# Questions for a nanobody against an ArsR/SmtB family transcription factor

Target, ArsR/SmtB family transcription factor from *Novosphingobium*: MDKIKAIGMMSALAQPTRLDVFLTLSRIGPEGLSVGELAKLMETLPNSMSTHLAILARAGVVTPSRVGRVVTYAVDPDAAKSLAVFLLEGGREA

Starting nanobody, numbered straight along the chain: QVQLVESGGGLVQVGGSLRLSCVVSGSVTNIEIMGWYRQAPGKRREMVADIDKYGSVLYAGSVKGRFTISRDNAKKTSYLQMNNVKPEDTGVYYCRLYWGDFYWGQGTQVTVSS

The two are predicted to dock like this:
Amino acid sequence: MDKIKAIGMMSALAQPTRLDVFLTLSRIGPEGLSVGELAKLMETLPNSMSTHLAILARAGVVTPSRVGRVVTYAVDPDAAKSLAVFLLEGGREA
Amino acid sequence: QVQLVESGGGLVQVGGSLRLSCVVSGSVTNIEIMGWYRQAPGKRREMVADIDKYGSVLYAGSVKGRFTISRDNAKKTSYLQMNNVKPEDTGVYYCRLYWGDFYWGQGTQVTVSS
Repeated sequence: MDKIKAIGMMSALAQPTRLDVFLTLSRIGPEGLSVGELAKLMETLPNSMSTHLAILARAGVVTPSRVGRVVTYAVDPDAAKSLAVFLLEGGREA
Repeated sequence: QVQLVESGGGLVQVGGSLRLSCVVSGSVTNIEIMGWYRQAPGKRREMVADIDKYGSVLYAGSVKGRFTISRDNAKKTSYLQMNNVKPEDTGVYYCRLYWGDFYWGQGTQVTVSS
């Protein structure tokens, strides 16, 4: 993971609602949650939640997938792990 | 070797109560998360509730205030107390756990009748 990618991901997570979304989706795992489910869970308007998820998705923190008529979001486990390793190793990569 | 066995499903009237149990067997210790999902016919499986090893709970908005999840770490068991059930609560309820990976039970049917 390079420095620019890491900044993008950290910038996307540097907001209380988006951090809570990330932590919730990490707990849920690969099944993920829909925009509607996240909005209800976070007591946030669906349009606001869609904006937060778009920011997280553009930064590579979460990945959308389609299940029937529903789009769900899950944390990209490789991206999250790569950021954690980057921070722990001071930006050095293997 | 890890097995999840659900029990307590069945028929319940609208406004009634039901208690589901999930027992985990096998050589597992320090289960990180225990939870419940449900699936109605023709719909995707959706999260209902989960509880981590420290007792922190998470509820789907549709069940918050009506359902209660708890766990007994010594018995490797989770419980889902379903109160004030509604027709939309009908479905197959699956126990799930996280222990290095995610594991699923076979499911137990809950049917809410008027």

Every structure and outcome here is computed, a model's view of the interface and not a laboratory finding.

## Candidate: L58F

The binder's L58, in CDR2, packs on the target's R27, I28 and L41. What happens when this leucine becomes a larger, aromatic phenylalanine?

Result: L58F is predicted to bind far worse, so the starting design stays the incumbent. The model cannot settle on a placement, which leaves F58's contacts unreadable. The likely reason is size: the ring may be too bulky for leucine's place.

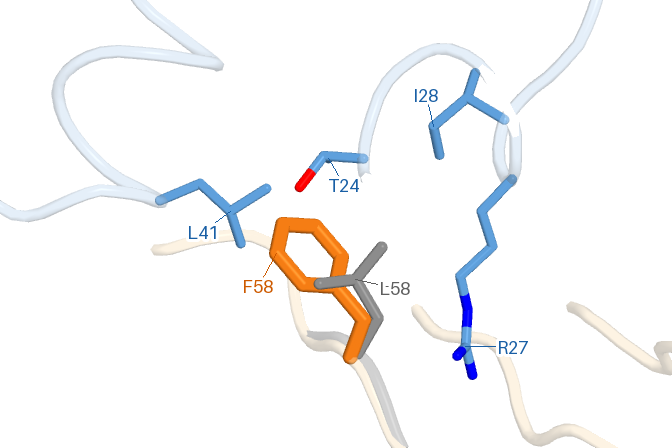
L58F, laid onto the earlier design's pose, with the old side chain gray, the new one orange and target residues T24, R27, I28 and L41 blue. In every panel, a dashed line is a polar contact in that particular model; the description keeps to bonds found in a majority of the models.

## Candidate: I33W, D52W, S56Q

Three binder residues meet the target's R27: I33 in CDR1 packs on it, D52 in CDR2 forms a salt bridge with it, and S56 in CDR2 gives it a backbone hydrogen bond. Can two tryptophans and a glutamine take over?

Result: The trio is predicted to weaken binding greatly, and the incumbent stands. No trustworthy pose emerges. D52W removes a negative charge facing R27, a plausible cause, but the changes came together and the blame cannot be divided.

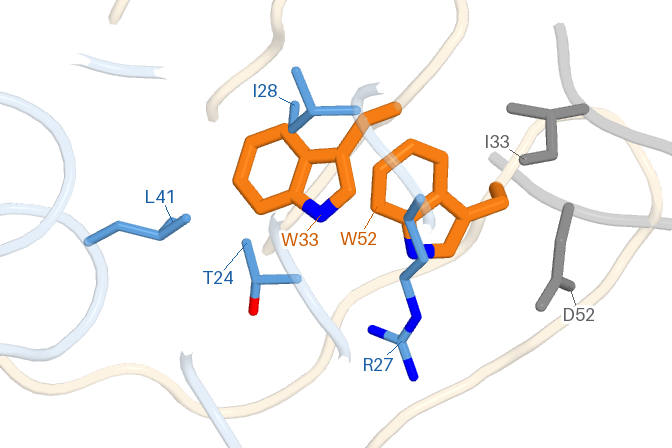
D52W and I33W, with target residues T24, R27, I28 and L41.

## Candidate: Y98R

Y98 sits in the binder's CDR3 without a steady contact to the target. Would a long, positively charged arginine find something to do there?

Result: Y98R is predicted to bind more tightly and becomes the incumbent, so R98 is carried forward. Its side chain now hydrogen-bonds to the backbone of the target's S26. That new polar contact, where tyrosine had none, probably explains the gain.

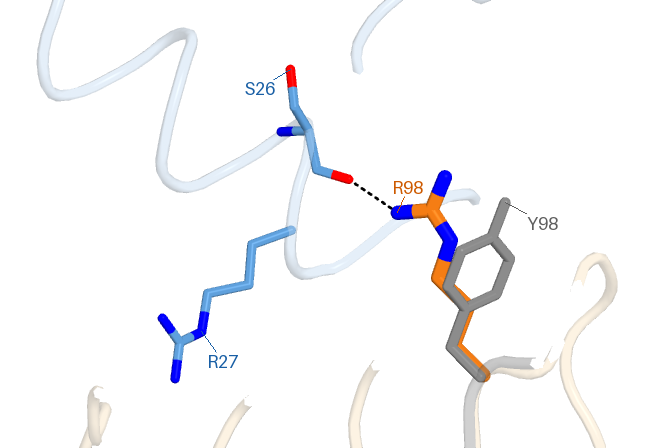
Y98R, with target residues S26 and R27.

## Candidate: R96N

Also in CDR3, the binder's R96 uses its side chain to hydrogen-bond to the backbone of the target's I28. Asparagine can hydrogen-bond too, but it is shorter. Is that enough?

Result: R96N is strongly disfavored by the calculation, and the incumbent keeps R96. N96 has no steady contact with the target, and the binder's R44, in the framework, stops packing on the target's V67. Asparagine is probably too short to replace arginine's contact.

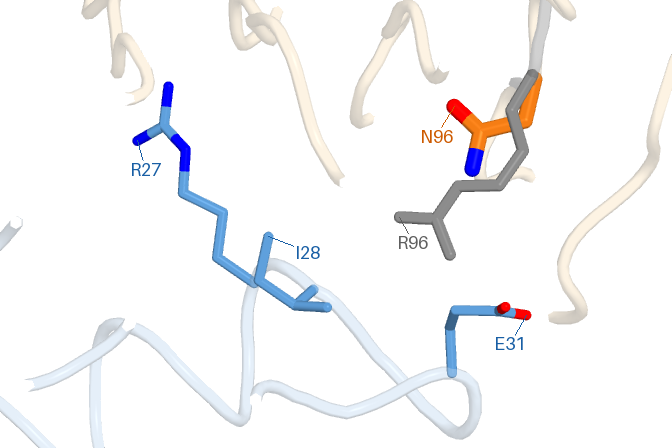
R96N, with target residues R27, I28 and E31.

## Candidate: D50N, Y59F, F102I

In CDR2, the binder's D50 packs on the target's R27 and forms a salt bridge with it, while Y59 only grazes L41. In CDR3, F102 packs on the target's I28, G29 and P30. What if all three change, with D50 losing its charge?

Result: This candidate is predicted to bind far more weakly, and the incumbent is unchanged. The new contacts cannot be read because the pose is unreliable. Losing the charge that pairs with R27 is a likely contributor, though the trio doesn't isolate it.

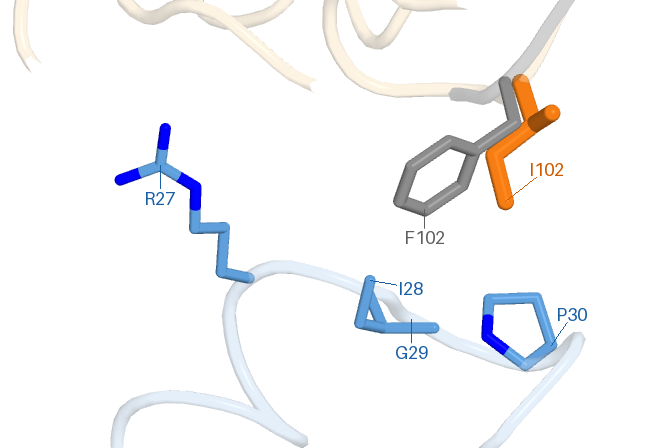
F102I, laid onto the earlier design's pose, with target residues R27, I28, G29 and P30.

## Candidate: V57D, L58W, F102V

The binder's V57, in CDR2, lightly brushes the target's R27. Its neighbor L58 packs on R27, I28 and L41, and F102 in CDR3 covers I28, G29 and P30. Could an acid, a tryptophan and a valine do better?

Result: Binding is predicted to be much worse, so none of the three is kept. Again the model offers no dependable pose. Tryptophan is bulkier still than the phenylalanine that failed alone at position 58, so L58W is a reasonable suspect, but not a proven one.

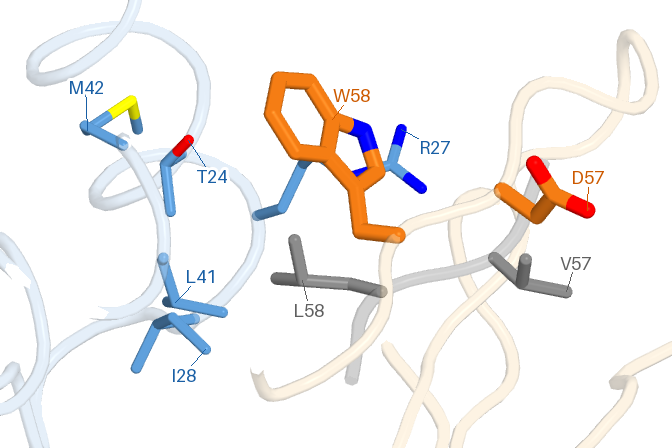
L58W and V57D, with target residues T24, R27, I28, L41 and M42.

## Candidate: D50K, D52V, L58D

Both D50 and D52 in the binder's CDR2 form salt bridges with the target's R27, and L58 packs on R27, I28 and L41. What if one acid turns basic, the other turns greasy, and the leucine turns acidic?

Result: The calculation strongly disfavors the combination, and the incumbent remains. No contacts can be assigned with confidence. D50K would set a positive charge near the positive R27, so repulsion is a likely part of the problem.

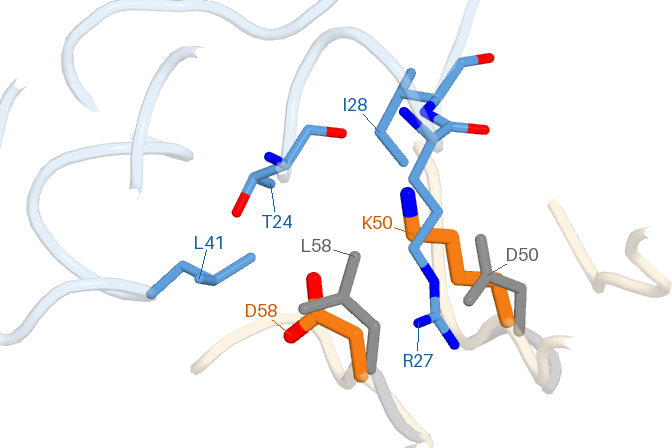
L58D and D50K, laid onto the earlier design's pose, with target residues T24, R27, I28 and L41.

## Candidate: Y54D

The binder's Y54 lies in CDR2 but makes no steady contact with the target. Does swapping its aromatic ring for a small acid matter?

Result: Predicted binding is about the same, and the incumbent keeps Y54. D54 has no steady target contact either, which fits the lack of effect.

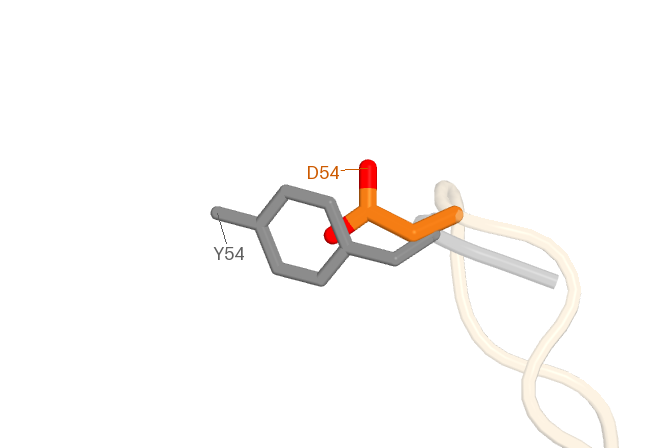
Y54D, with no target residue close enough to be drawn.

## Candidate: S56D, Y59F, F102A

In the incumbent, the binder's S56 makes a backbone hydrogen bond to the target's R27 and a further hydrogen bond to the same residue. Y59, also in CDR2, skims L41, and F102 in CDR3 packs on I28, G29 and P30. What if F102 shrinks to alanine while the other two change?

Result: The candidate is predicted to bind far worse, and the incumbent holds. The pose is too uncertain to show what replaced the old contacts. Alanine offers much less surface than phenylalanine, a probable loss, but the other two changes may share in it.

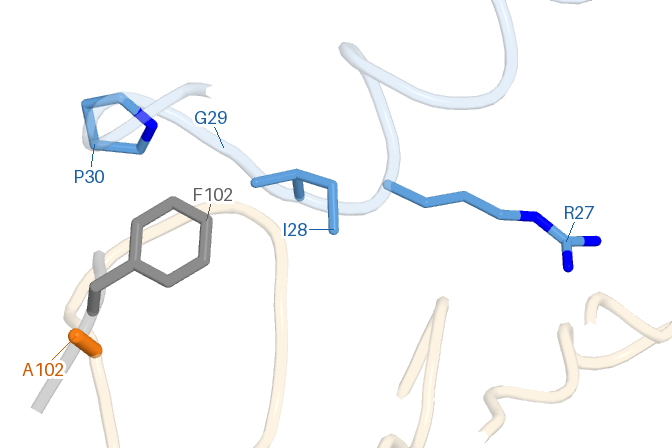
F102A, with target residues R27, I28, G29 and P30.

## Candidate: D50W, D52T, L58I

The binder's D50 and D52 again supply the CDR2 salt bridges to the target's R27, with L58 packing on R27, I28 and L41. Isoleucine is close to leucine in size and greasiness. Can it hold on if both acids go?

Result: Binding is predicted to weaken greatly, so the incumbent stays. No reliable placement is found. The likeliest reason is that two negative charges facing R27 vanish at once; L58I cannot be judged separately.

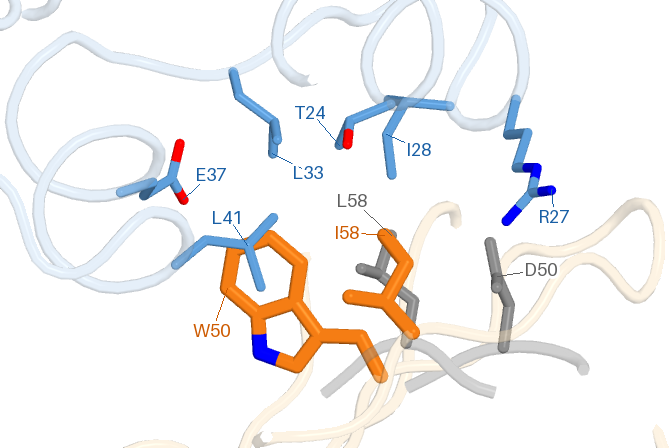
L58I and D50W, with target residues T24, R27, I28, L33, E37 and L41.

## Candidate: V57I, L58P, Y59R

These three neighbors run along the binder's CDR2: V57 brushes the target's R27, L58 packs on R27, I28 and L41, and Y59 touches L41 only lightly. What does a proline in the middle do?

Result: The trio is predicted to bind far more weakly and is not adopted. Its contacts remain unresolved. Proline is rigid and may disturb the loop, though this test cannot separate it from its neighbors.

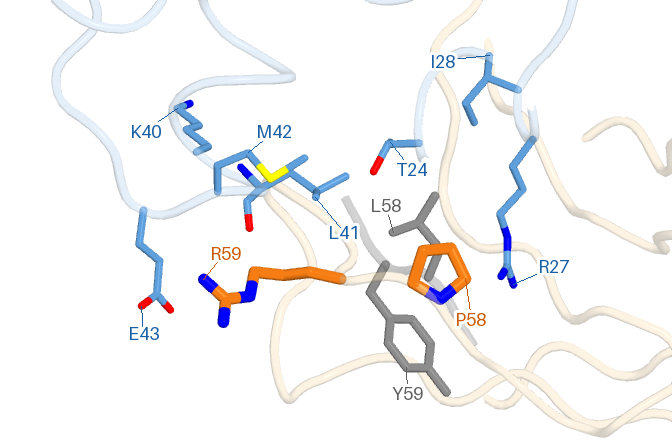
L58P and Y59R, laid onto the earlier design's pose, with target residues T24, R27, I28, K40, L41, M42 and E43.

## Candidate: I33E, V57I, F102Y

I33, in the binder's CDR1, packs on the target's R27, which V57 brushes from CDR2. F102, in CDR3, packs on I28, G29 and P30. What if an acid faces R27 and the phenylalanine gains a hydroxyl?

Result: The calculation sees no real difference, so the incumbent is retained. E33 still packs on R27, I57 still brushes it, and Y102 keeps G29 and P30 but not I28. Elsewhere in the binder, D52 starts packing on R27 and M47 leaves I28. Tyrosine preserves the aromatic ring, which may be why this trio is tolerated.

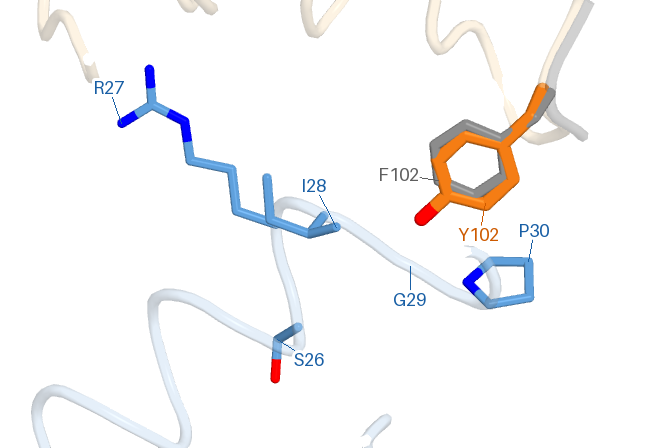
F102Y, with target residues S26, R27, I28, G29 and P30.

## Candidate: R98F

The incumbent's R98, in CDR3, hydrogen-bonds through its side chain to the backbone of the target's S26. Could an aromatic ring serve as well?

Result: R98F is predicted to bind worse, and R98 stays. F98 has no steady target contact, and the binder's R44 no longer packs on the target's V67. Phenylalanine's side chain cannot hydrogen-bond as arginine's does, which probably accounts for the loss.

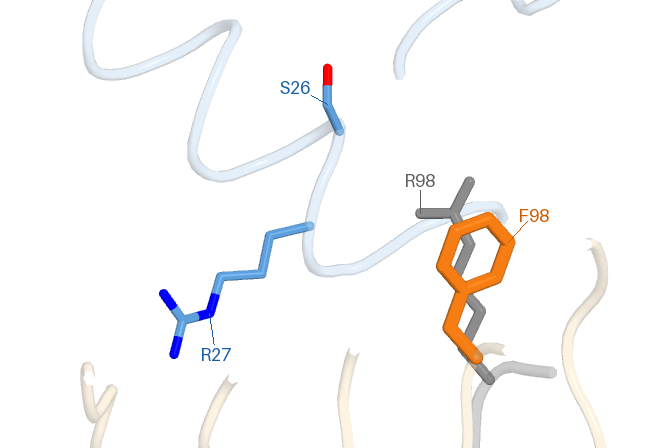
R98F, with target residues S26 and R27.

## Candidate: D50G

The binder's D50 packs on the target's R27 and forms a salt bridge with it. What is left if only this CDR2 side chain is removed?

Result: D50G is predicted to weaken binding greatly, leaving the incumbent in place. The model has no confident placement for it. Because this is a single change, the outcome belongs to position 50, and the missing negative charge is the likely reason.

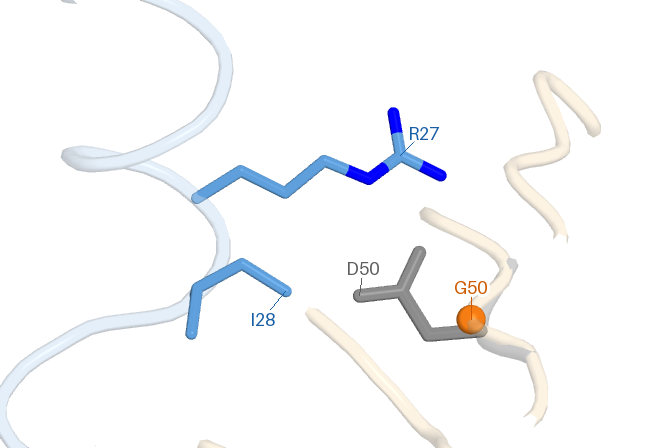
D50G, laid onto the earlier design's pose, with target residues R27 and I28.

## Candidate: I33A, S56T, R96L

Before the change, the binder's I33 packs on the target's R27, S56 makes its two kinds of hydrogen bond to R27, and R96 hydrogen-bonds to the backbone of I28. Which of these contacts survive?

Result: Binding is predicted to be far worse, and all three changes are dropped. A33 only grazes R27, T56 keeps just the backbone hydrogen bond, and L96 skims I28 and G29. The binder's Y37 and W104 leave E31, and M47 leaves I28. New contacts from Y37 to the backbone of G29, and from D52 and R98 to R27, don't make up for this. Leucine cannot replace arginine's hydrogen bond, a probable factor.

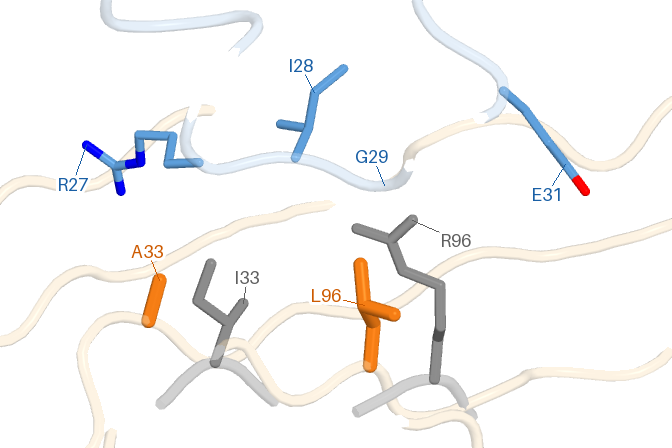
R96L and I33A, with target residues R27, I28, G29 and E31.

## Candidate: D52E

The binder's D52 forms a salt bridge with the target's R27. Glutamate has the same charge on a longer side chain. Does the extra length matter?

Result: Predicted binding barely moves, and the incumbent keeps D52. E52 retains the salt bridge and also packs on R27. The preserved negative charge likely explains why the change is tolerated.

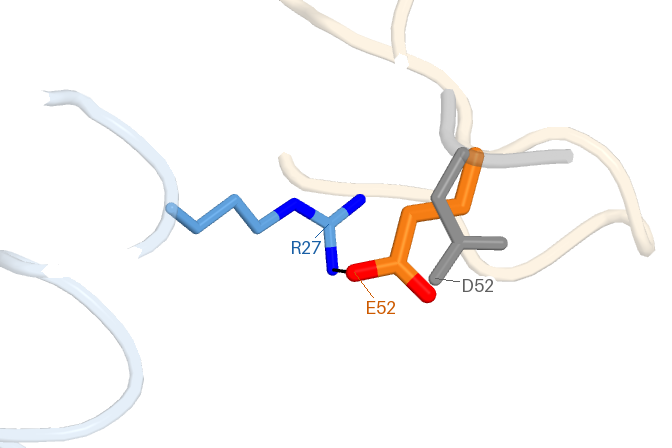
D52E, with target residue R27.

## Candidate: D50W, L58F, F102A

D50 pairs with the target's R27, L58 packs on R27, I28 and L41, and F102 packs on I28, G29 and P30. Can bulk added in the binder's CDR2 offset bulk removed from its CDR3?

Result: The candidate is predicted to bind far more weakly, so the incumbent is untouched. The pose is not dependable. L58F already failed by itself, so its added size probably hurts here too, though the other changes may add to the damage.

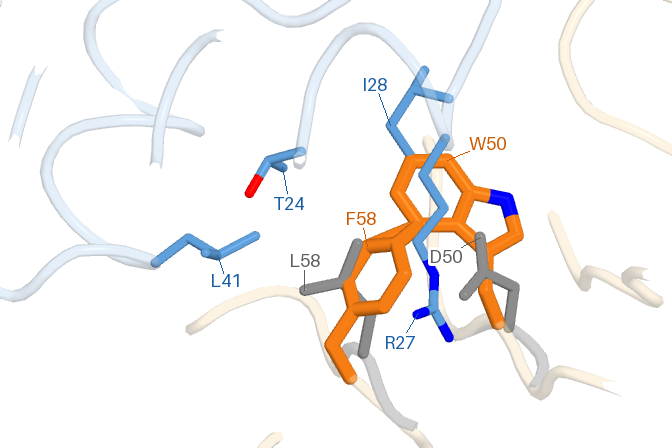
L58F and D50W, laid onto the earlier design's pose, with target residues T24, R27, I28 and L41.

## Candidate: S56Q

S56, in the binder's CDR2, makes a backbone hydrogen bond to the target's R27 and one further hydrogen bond to it. What does a longer polar side chain do to that pair?

Result: S56Q leaves predicted binding essentially level, and S56 is kept. Q56 retains the backbone hydrogen bond but loses the other. The surviving bond doesn't come from the side chain, which may be why the swap costs so little.

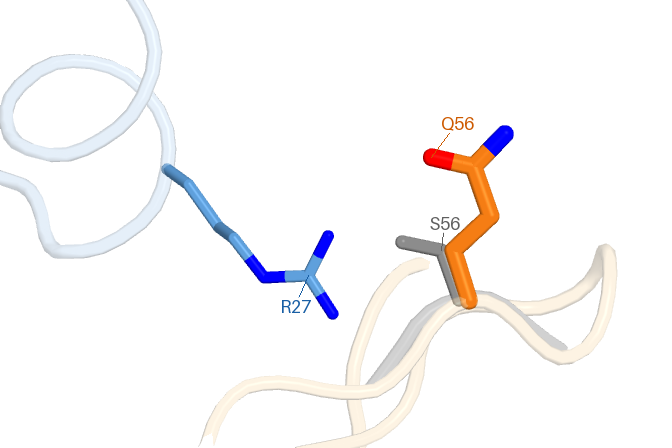
S56Q, with target residue R27.

## Candidate: I33E, Y54D, V57T

The binder's I33 packs on the target's R27, V57 brushes it, and Y54 makes no steady contact. What if two acids and a threonine go in together?

Result: This trio is predicted to strengthen binding and becomes the incumbent, with all three changes joining R98. E33 packs on R27, T57 still brushes it, and D54 remains without a steady contact. The binder's D52 adds packing on R27, while M47 moves from I28 to L33 and L41. A negative charge near R27 may help, but I33E brought no gain in its earlier trio, so the credit stays shared.

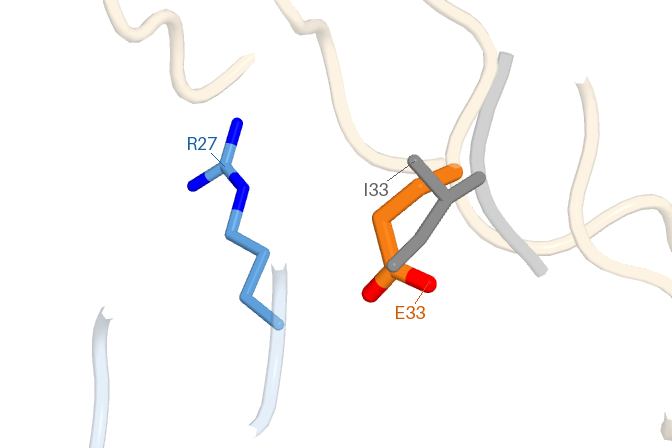
I33E, with target residue R27.

## The final design: I33E, Y54D, V57T, Y98R

The overall best is the last incumbent, which carries four changes from the start. It is predicted to bind far more tightly than the starting design, with moderate confidence in its modelled interface.

Final nanobody: QVQLVESGGGLVQVGGSLRLSCVVSGSVTNIEEMGWYRQAPGKRREMVADIDKDGSTLYAGSVKGRFTISRDNAKKTSYLQMNNVKPEDTGVYYCRLRWGDFYWGQGTQVTVSS

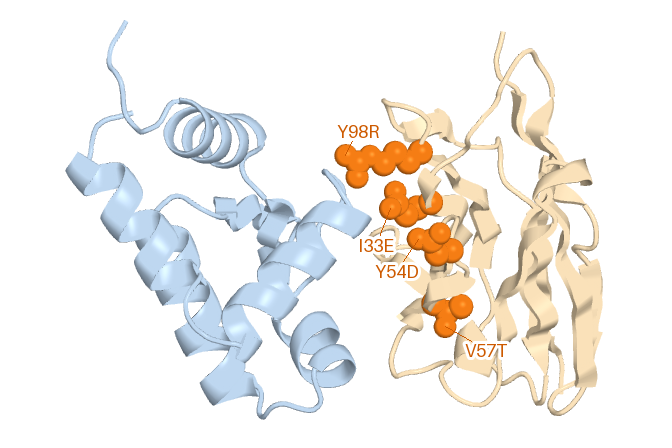
The whole final complex, target pale blue and binder pale orange, with the side chains that differ from the start shown as orange spheres.

## What this target wants from a binder

The predictions favor negative charge around the target's R27. Position 50 needs its aspartate: glycine alone is very costly, and asparagine, lysine and tryptophan appear only in failing groups. Position 52 accepts aspartate or glutamate, while its uncharged replacements all sit in failing groups. Glutamate at 33 is compatible with good predicted binding, but its own contribution is unproven.

Position 58 favors leucine. Phenylalanine fails there alone, and no other replacement appears in a successful group. Position 56 matters mainly for its backbone hydrogen bond to R27, and tolerates glutamine.

In CDR3, arginine suits both 96 and 98, where its side chain reaches the backbone of the target's I28 and S26. Position 102 appears to want an aromatic residue against I28, G29 and P30: tyrosine is tolerated in company, whereas isoleucine, valine and alanine occur only in groups that fail.

The binder's framework contributes too, though none of these residues was varied. R44, R45 and K64 form salt bridges with the target's E37, E31 and E43, Y37 and W104 pack on E31, and M47 packs on L33 and L41. The binder's E46 sits near E37 with like charge, a possible weak point that remains untested.

What to avoid, then, is losing the acid at 50, adding bulk at 58, or shortening the arginine at 96. Positions 54 and 57 touch the target little or not at all, and look like gentler places to explore.